# Nanobody variants against a DUF721 domain-containing protein

The target is a DUF721 domain-containing protein from Gammaproteobacteria, and the sequence used may be one domain of it. The nanobody's site spans a helical face rich in hydrophobic residues and lysines, the neighboring strands, and segments near both ends of the chain.

Target sequence: MNKSRHISSLIFEDNSSISELYKKAIFYKKTDTKLKKILNLDFQNHFQLSNIEKNVVTIVVDSSAWATRLRYNIPKILKVMNDQLNFTAIKTIRIKVKNNY

Starting nanobody: EVQLLESGGGLVQPGGSLRLSCAASGFTFDNSVLFWVRQAPGKGPEWVSGIIVSLDRTYYARSVKGRFTISRDNSKNTLYLQMNSLRAEDTAVYYCARVDLGRVSDESYPPDLYRGQGTLVTVSS

A model of the two together, with the target as the first chain:
Amino acid sequence: MNKSRHISSLIFEDNSSISELYKKAIFYKKTDTKLKKILNLDFQNHFQLSNIEKNVVTIVVDSSAWATRLRYNIPKILKVMNDQLNFTAIKTIRIKVKNNY
Amino acid sequence: EVQLLESGGGLVQPGGSLRLSCAASGFTFDNSVLFWVRQAPGKGPEWVSGIIVSLDRTYYARSVKGRFTISRDNSKNTLYLQMNSLRAEDTAVYYCARVDLGRVSDESYPPDLYRGQGTLVTVSS
Repeated sequence: MNKSRHISSLIFEDNSSISELYKKAIFYKKTDTKLKKILNLDFQNHFQLSNIEKNVVTIVVDSSAWATRLRYNIPKILKVMNDQLNFTAIKTIRIKVKNNY
Repeated sequence: EVQLLESGGGLVQPGGSLRLSCAASGFTFDNSVLFWVRQAPGKGPEWVSGIIVSLDRTYYARSVKGRFTISRDNSKNTLYLQMNSLRAEDTAVYYCARVDLGRVSDESYPPDLYRGQGTLVTVSS
């Protein structure tokens, strides 16, 4: 295992594309955690919030079967996002099935 | 213990193709940003391509966009880099690298980066 602070410092400089990628990953992971804590659904380990752009939230799911179950919960998810997590104008949840290749 | 082992490097002609693999162990992919970094002889490291595994989102440096494709197989704990339309300037040691997303700490920036020993790609006539 090679830990490299030098490479990390050079690649993660401010305003680099990888720095922006990392910051977004952390933000979406934190938002997903908050959402799931409120939703408390029995299948929530099968989906993950992956993007928020303008009025659209994208959620990635493990399979089309889980997409179907998630779709029934879209109204609840929208309400939590807008009412409790202070996203003021989310209108749409896009569901994307995870590609394992 | 986190381990990353790159393979698939070699000598290839300009315009050719090569597929790099990175066998990983000691962590699950889902809590990771995985990426490829390359270092040409006498030059500094250059980020090439990355994936946020849990989000299935991929990113590319401008110099490789449209020519390289990052992918993975979670069942095999393996990361790939498909390299097409190779050029002499792509000659470098390619490293597979990982950053752990499991730590949501404000003290870890820039984040700790772990890499393998690398695999050499030489693009030459």

All structures, and all verdicts on whether binding rises, falls or holds, are computed rather than measured. Each trial mutates the template, meaning the best design so far. Numbering runs sequentially along each chain and follows no antibody scheme.

## 1. F35W

Binder Phe35, in CDR1, rests against target Phe12. Replacing it with tryptophan is computed to be strongly unfavorable. The variant cannot be placed reliably on the target, perhaps because the larger ring does not fit this hydrophobic patch.

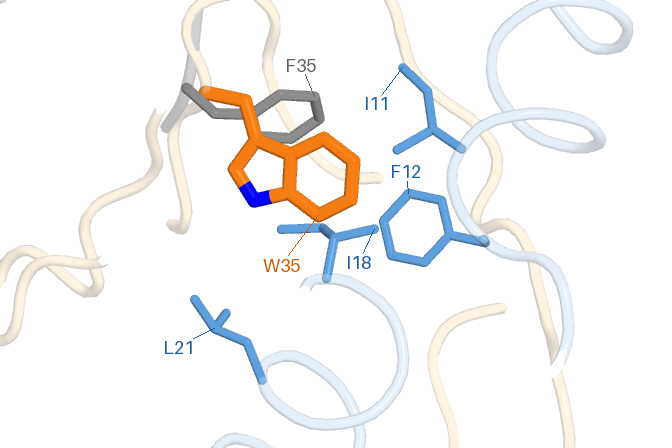
F35W laid onto the template's pose, with the old side chain gray, the new one orange, and target Ile11, Phe12, Ile18 and Leu21 blue. Throughout, dashed lines are the polar contacts of just the one model drawn; the text follows the consensus of the predictions, so the two can differ.

## 2. R103Y

Arg103, in the binder's CDR3, has no consistent partner on the target. With tyrosine there, computed binding is essentially unchanged. The ring finds no partner either, which suggests an exposed position. Elsewhere, binder Asp30 gains a salt bridge to target Lys98, and binder Val37 leaves target Ile11.

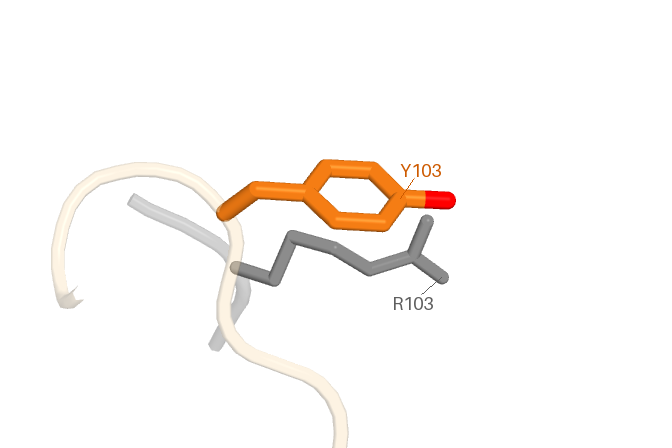
R103Y, with no target residue near enough to draw.

## 3. S108T

Binder Ser108, in CDR3, only grazes target Tyr22. The mutation to threonine is computed to be neutral. Threonine makes no lasting contact, so its extra methyl group probably has nothing to cover.

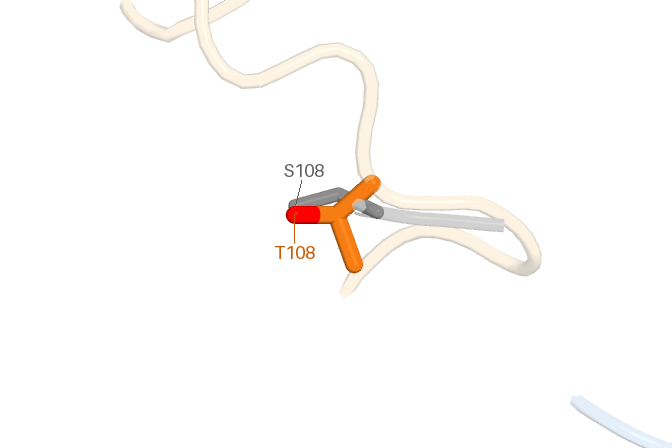
S108T, with no target residue in drawing range.

## 4. S54G

In CDR2, binder Ser54 lightly brushes target Gln48 and Lys98. Computed binding holds level when it becomes glycine. Only a faint contact with Gln48 remains at this position, suggesting that the serine hydroxyl contributes little.

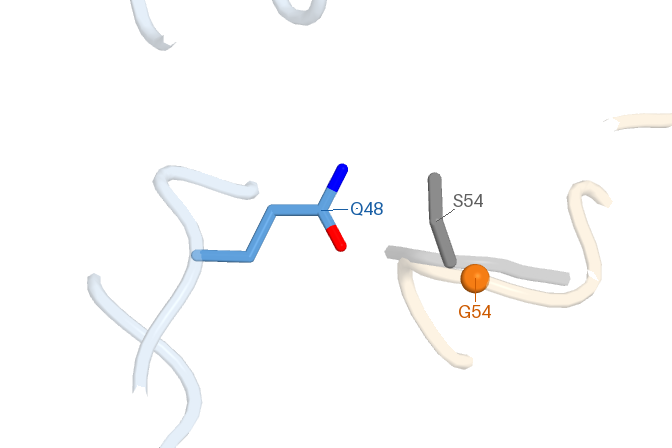
S54G beside target Gln48.

## 5. P110K

Binder Pro110, in CDR3, lies against target Ser8, Ser9 and Phe12. Lysine leaves computed binding about where it was. It touches and hydrogen-bonds to target His6, and the nanobody settles differently, with binder Phe35 trading target Phe12 for Ile7 and Ile18. The gains and losses may cancel.

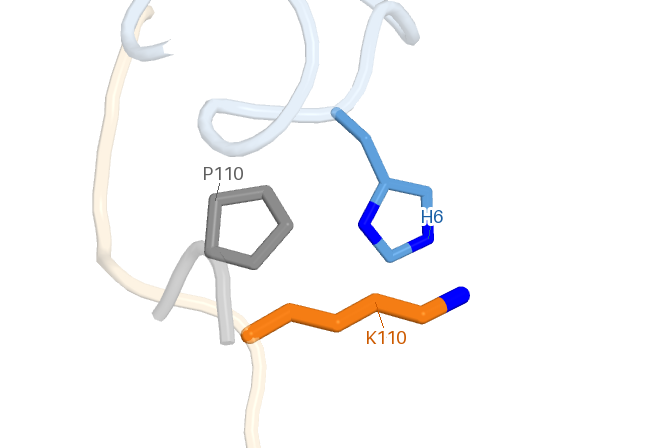
P110K near target His6, with the old binder laid onto the new pose.

## 6. L113D

Binder Leu113, late in CDR3, contacts target Ile7 and Ser8 and shares a backbone hydrogen bond with target Ser4. With aspartate, computed binding goes down. No dependable pose emerges, but a likely cause is the cost of putting a charge against a hydrophobic surface.

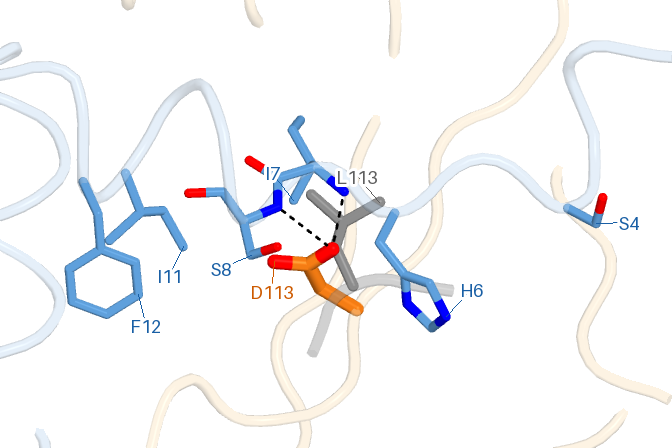
L113D with target Ser4, His6, Ile7, Ser8, Ile11 and Phe12.

## 7. G102E

Binder Gly102, in CDR3, is just within reach of target Lys29. Adding a glutamate side chain is computed to be neutral. It forms a salt bridge with Lys29, but binder Leu101 loses target Tyr22 and binder Val104 loses target Lys30, which may offset the new charge pair.

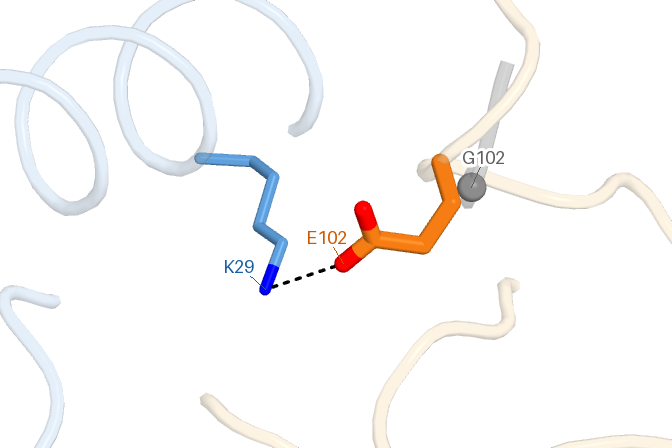
G102E beside target Lys29.

## 8. L55N and P111F

Binder Leu55, in CDR2, sits against target Gln48 and Ser50. Binder Pro111, in CDR3, contacts target Phe12 and Tyr22, and its backbone hydrogen-bonds to target Ser8. Mutating them to asparagine and phenylalanine, respectively, is computed to be unfavorable. The resulting pose is too uncertain to interpret, and neither mutation can be blamed alone.

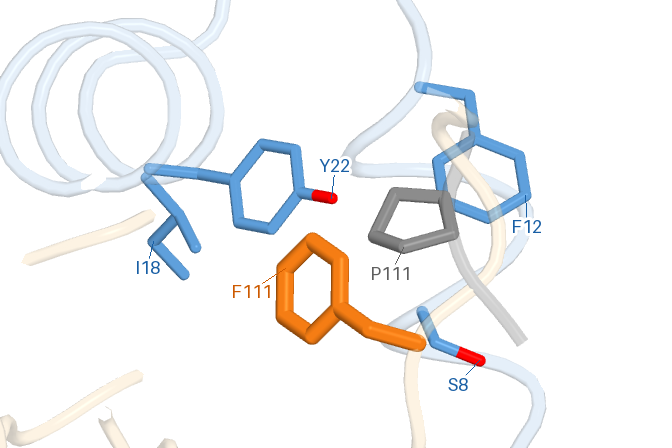
P111F with target Ser8, Phe12, Ile18 and Tyr22.

## 9. N31E

Binder Asn31, in CDR1, hydrogen-bonds to target Lys29. Glutamate makes no appreciable difference to computed binding. Despite its complementary charge, it does not hold on to the lysine. The original bond may be worth little, or a new backbone bond between binder Asn74 and target Asn100 may compensate.

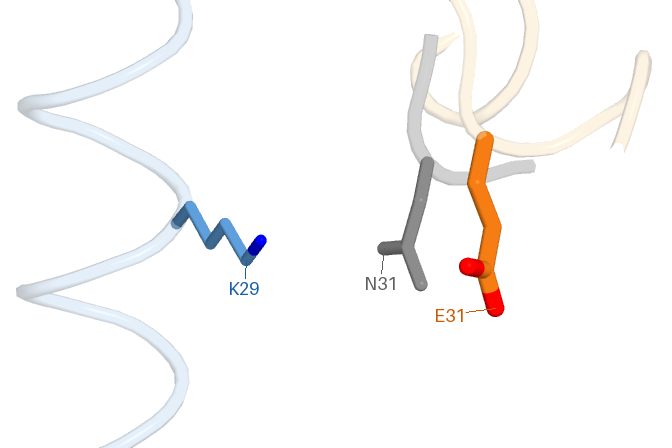
N31E with target Lys29.

## 10. L55H

Binder Leu55, which lies on target Gln48 and Ser50, now changes alone, to histidine. Computed binding stays about the same. Histidine touches Ser50 and hydrogen-bonds to its backbone, so a polar contact with this strand can apparently stand in for some of leucine's packing.

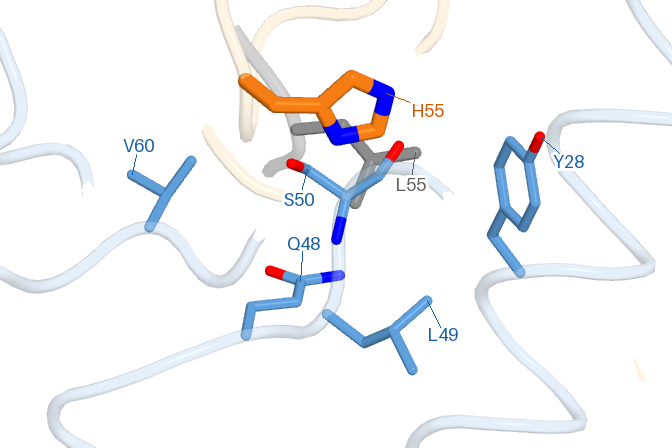
L55H with target Tyr28, Gln48, Leu49, Ser50 and Val60.

## 11. L55A and D112P

Alanine replaces binder Leu55 next to target Gln48 and Ser50, while proline replaces CDR3 Asp112, which forms salt bridges with target Lys3 and Arg5. The pair is computed to be neutral. The nanobody repositions, with Ala55 touching Ser50 and bonding to it through the binder backbone, and Pro112 left without a partner. The lost salt bridges seem dispensable, although the double mutation blurs the individual effects.

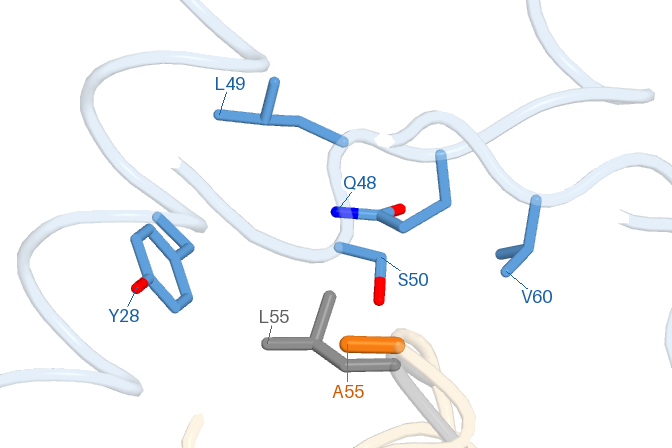
L55A with target Tyr28, Gln48, Leu49, Ser50 and Val60.

## 12. S108M

Binder Ser108, at the edge of target Tyr22, becomes methionine. Computed binding shows no real change. Like threonine, the longer side chain finds no stable contact, so this position probably lies outside the useful interface.

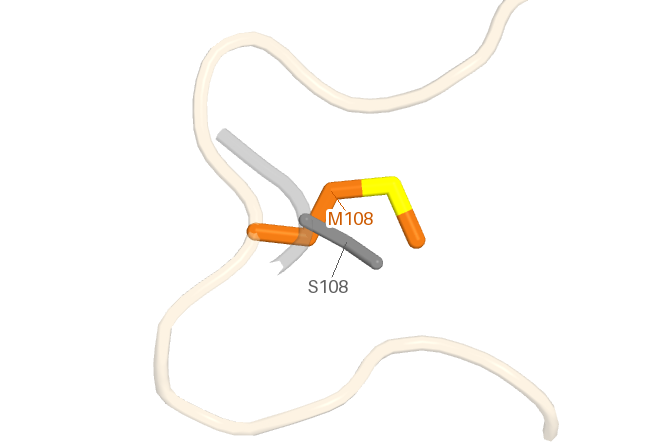
S108M, with no target residue close enough to show.

## 13. L113V

Valine replaces binder Leu113, which touches target Ile7 and Ser8 and pairs its backbone with target Ser4. Computed binding goes up sharply, and this variant replaces the starting design as the template.

Val113 pairs its backbone with target Ile7 instead and nestles against target Ser8 and Phe12. Binder Phe35 moves from target Phe12 to Ile18, binder Trp47 gains target Leu21, and binder Pro45 releases target Ile7 and Leu10. A shorter side chain that, unlike aspartate, remains hydrophobic may let the target's N-terminal segment settle more comfortably.

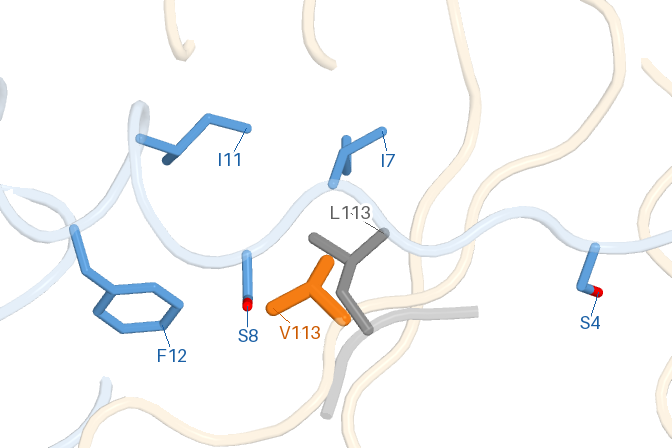
L113V with target Ser4, Ile7, Ser8, Ile11 and Phe12.

## 14. L55T

In the new template, binder Leu55 contacts target Tyr28, Gln48 and Ser50, and its backbone hydrogen-bonds to Ser50. Threonine is computed to be unfavorable. It still touches Gln48 and Ser50 but loses Tyr28 and the hydrogen bond, and binder Arg57 loses its bond to the Ser50 backbone. Since the earlier template tolerates histidine and, in a pair, alanine, the cause may be threonine's branching near the backbone more than its size or polarity.

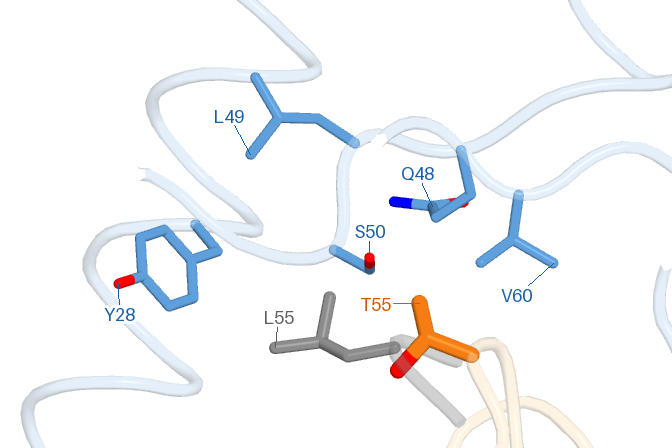
L55T with target Tyr28, Gln48, Leu49, Ser50 and Val60.

## 15. N31D

Binder Asn31, hydrogen-bonded to target Lys29, becomes the similarly shaped aspartate. Computed binding remains level. Asp31 forms a salt bridge with Lys29, and binder Asp30 and Asp56 pair with target Lys98 and Lys96. Exposed salt bridges often yield little, and lost packing on target Leu21 and Ile26 may absorb any gain.

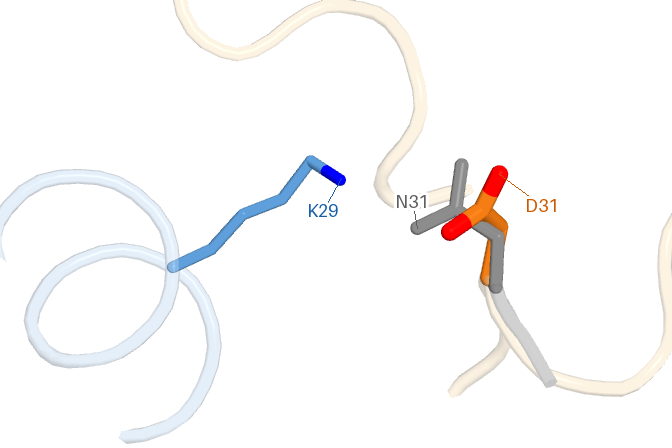
N31D beside target Lys29.

## 16. T58R

Binder Thr58, in CDR2, makes no persistent contact with the target. The mutation to arginine is computed to be favorable and joins L113V in the template.

Arg58 hydrogen-bonds to the backbone of target Asn99 and Tyr101, while binder Arg72 gains contacts with target Asn100 and Tyr101. Arginine's length and hydrogen-bond donors probably let it secure carbonyls in this C-terminal tail that threonine cannot reach.

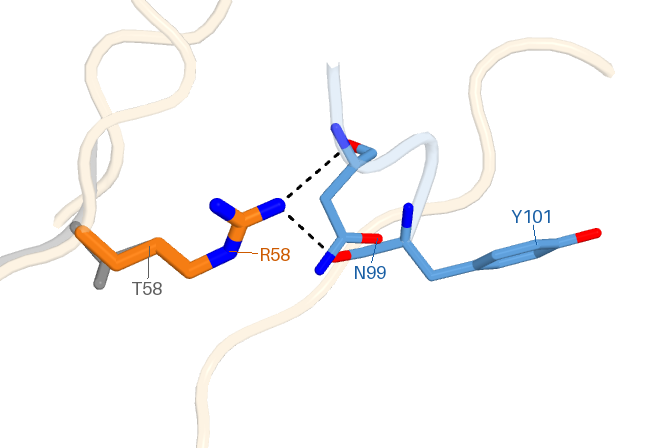
T58R with target Asn99 and Tyr101.

## 17. V33Y

Binder Val33, in CDR1, rests on target Leu21. With tyrosine, computed binding goes down steeply. The ring only skims target Tyr22, and CDR2 loses contacts with target Lys24, Tyr28 and Ser50. Tyrosine is probably too bulky for this spot and pushes the neighboring loop away.

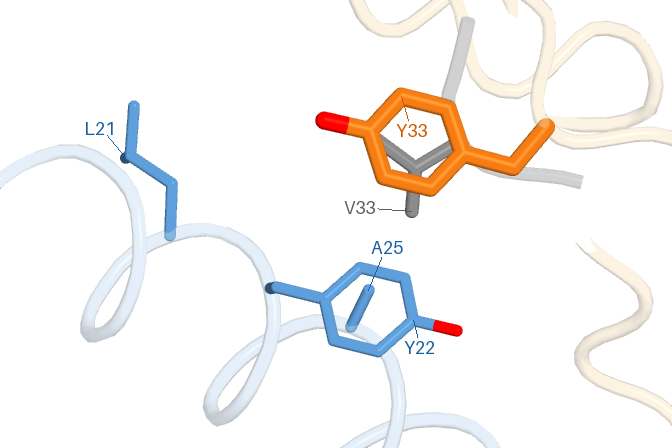
V33Y with target Leu21, Tyr22 and Ala25.

## 18. P110N

Binder Pro110 now contacts target Ser9 and Phe12. Asparagine is computed to be neutral. It has no regular partner, and binder Tyr109 lets go of target Phe12 and Ser19. Together with the lysine result, this suggests that proline's contacts here matter little.

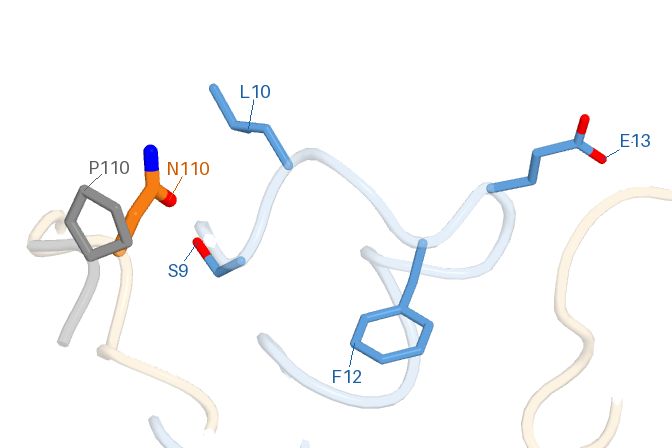
P110N with target Ser9, Leu10, Phe12 and Glu13.

## 19. V33I and P111Y

Isoleucine replaces binder Val33, which touches target Leu21, and tyrosine replaces binder Pro111, which touches target Phe12 and Tyr22. Computed binding goes up, and both mutations enter the template.

Ile33 spans target Leu21, Tyr22 and Ala25, while Tyr111 lies against Tyr22. Binder Glu107 also gains a salt bridge to target Lys30. Isoleucine's extra carbon may fill space along the helix without the crowding suspected for V33Y, but neither mutation is tested alone, so the credit belongs to the pair.

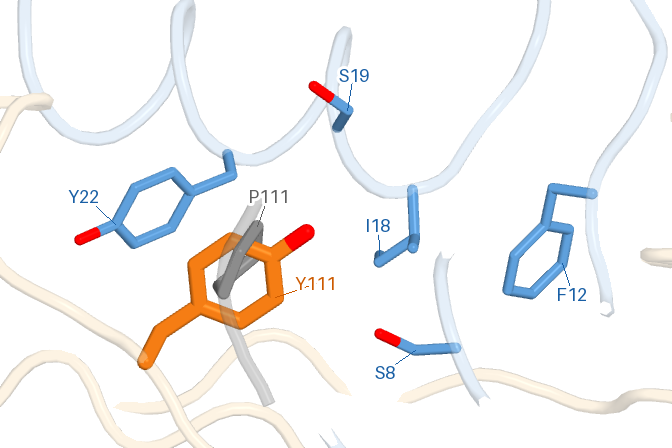
P111Y with target Ser8, Phe12, Ile18, Ser19 and Tyr22.

## The best design

The best design carries V33I, T58R, P111Y and L113V. Its computed binding is far above that of the start, and its interface is predicted with confidence.

Final nanobody: EVQLLESGGGLVQPGGSLRLSCAASGFTFDNSILFWVRQAPGKGPEWVSGIIVSLDRRYYARSVKGRFTISRDNSKNTLYLQMNSLRAEDTAVYYCARVDLGRVSDESYPYDVYRGQGTLVTVSS

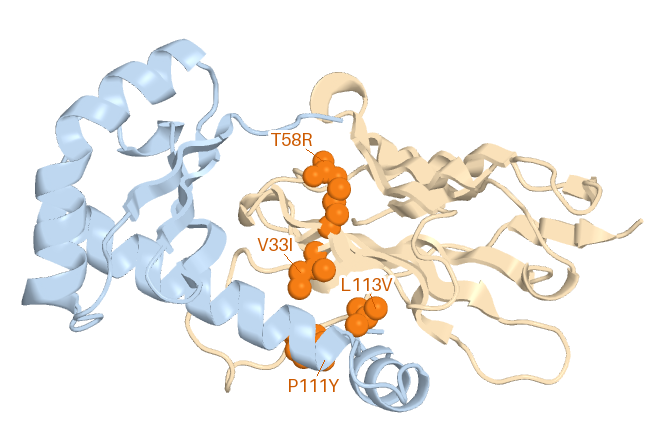
The final complex, with the target pale blue, the binder pale orange, and the side chains that differ from the start as orange spheres.

## What this target wants from a binder

The predictions favor close hydrophobic coverage of the target helix from Ile18 to Ile26, supplied by binder Ile33, Phe35, Trp47, Ile52, Tyr59, Val99, Leu101, Val104 and Tyr111. Size appears to matter, with a medium aliphatic side chain preferred at position 33 and phenylalanine over tryptophan at 35. At binder position 113 they favor small, hydrophobic valine, although it has no steady contact in the final model, which leaves its role there unexplained.

Along the target's strands and tail, the predictions favor hydrogen bonds involving the backbone. Binder Leu55 and Arg57 engage target Ser50, while binder Asp56, Arg58 and Arg72 hold the region around target Asn99, with a long donor side chain preferred at 58.

They argue against tyrosine at binder position 33, tryptophan at 35, threonine at 55, aspartate at 113, and the combination of L55N with P111F. New salt bridges to target Lys29 bring no computed gain, and neither do the mutations tried at binder positions 54, 103, 108 and 110.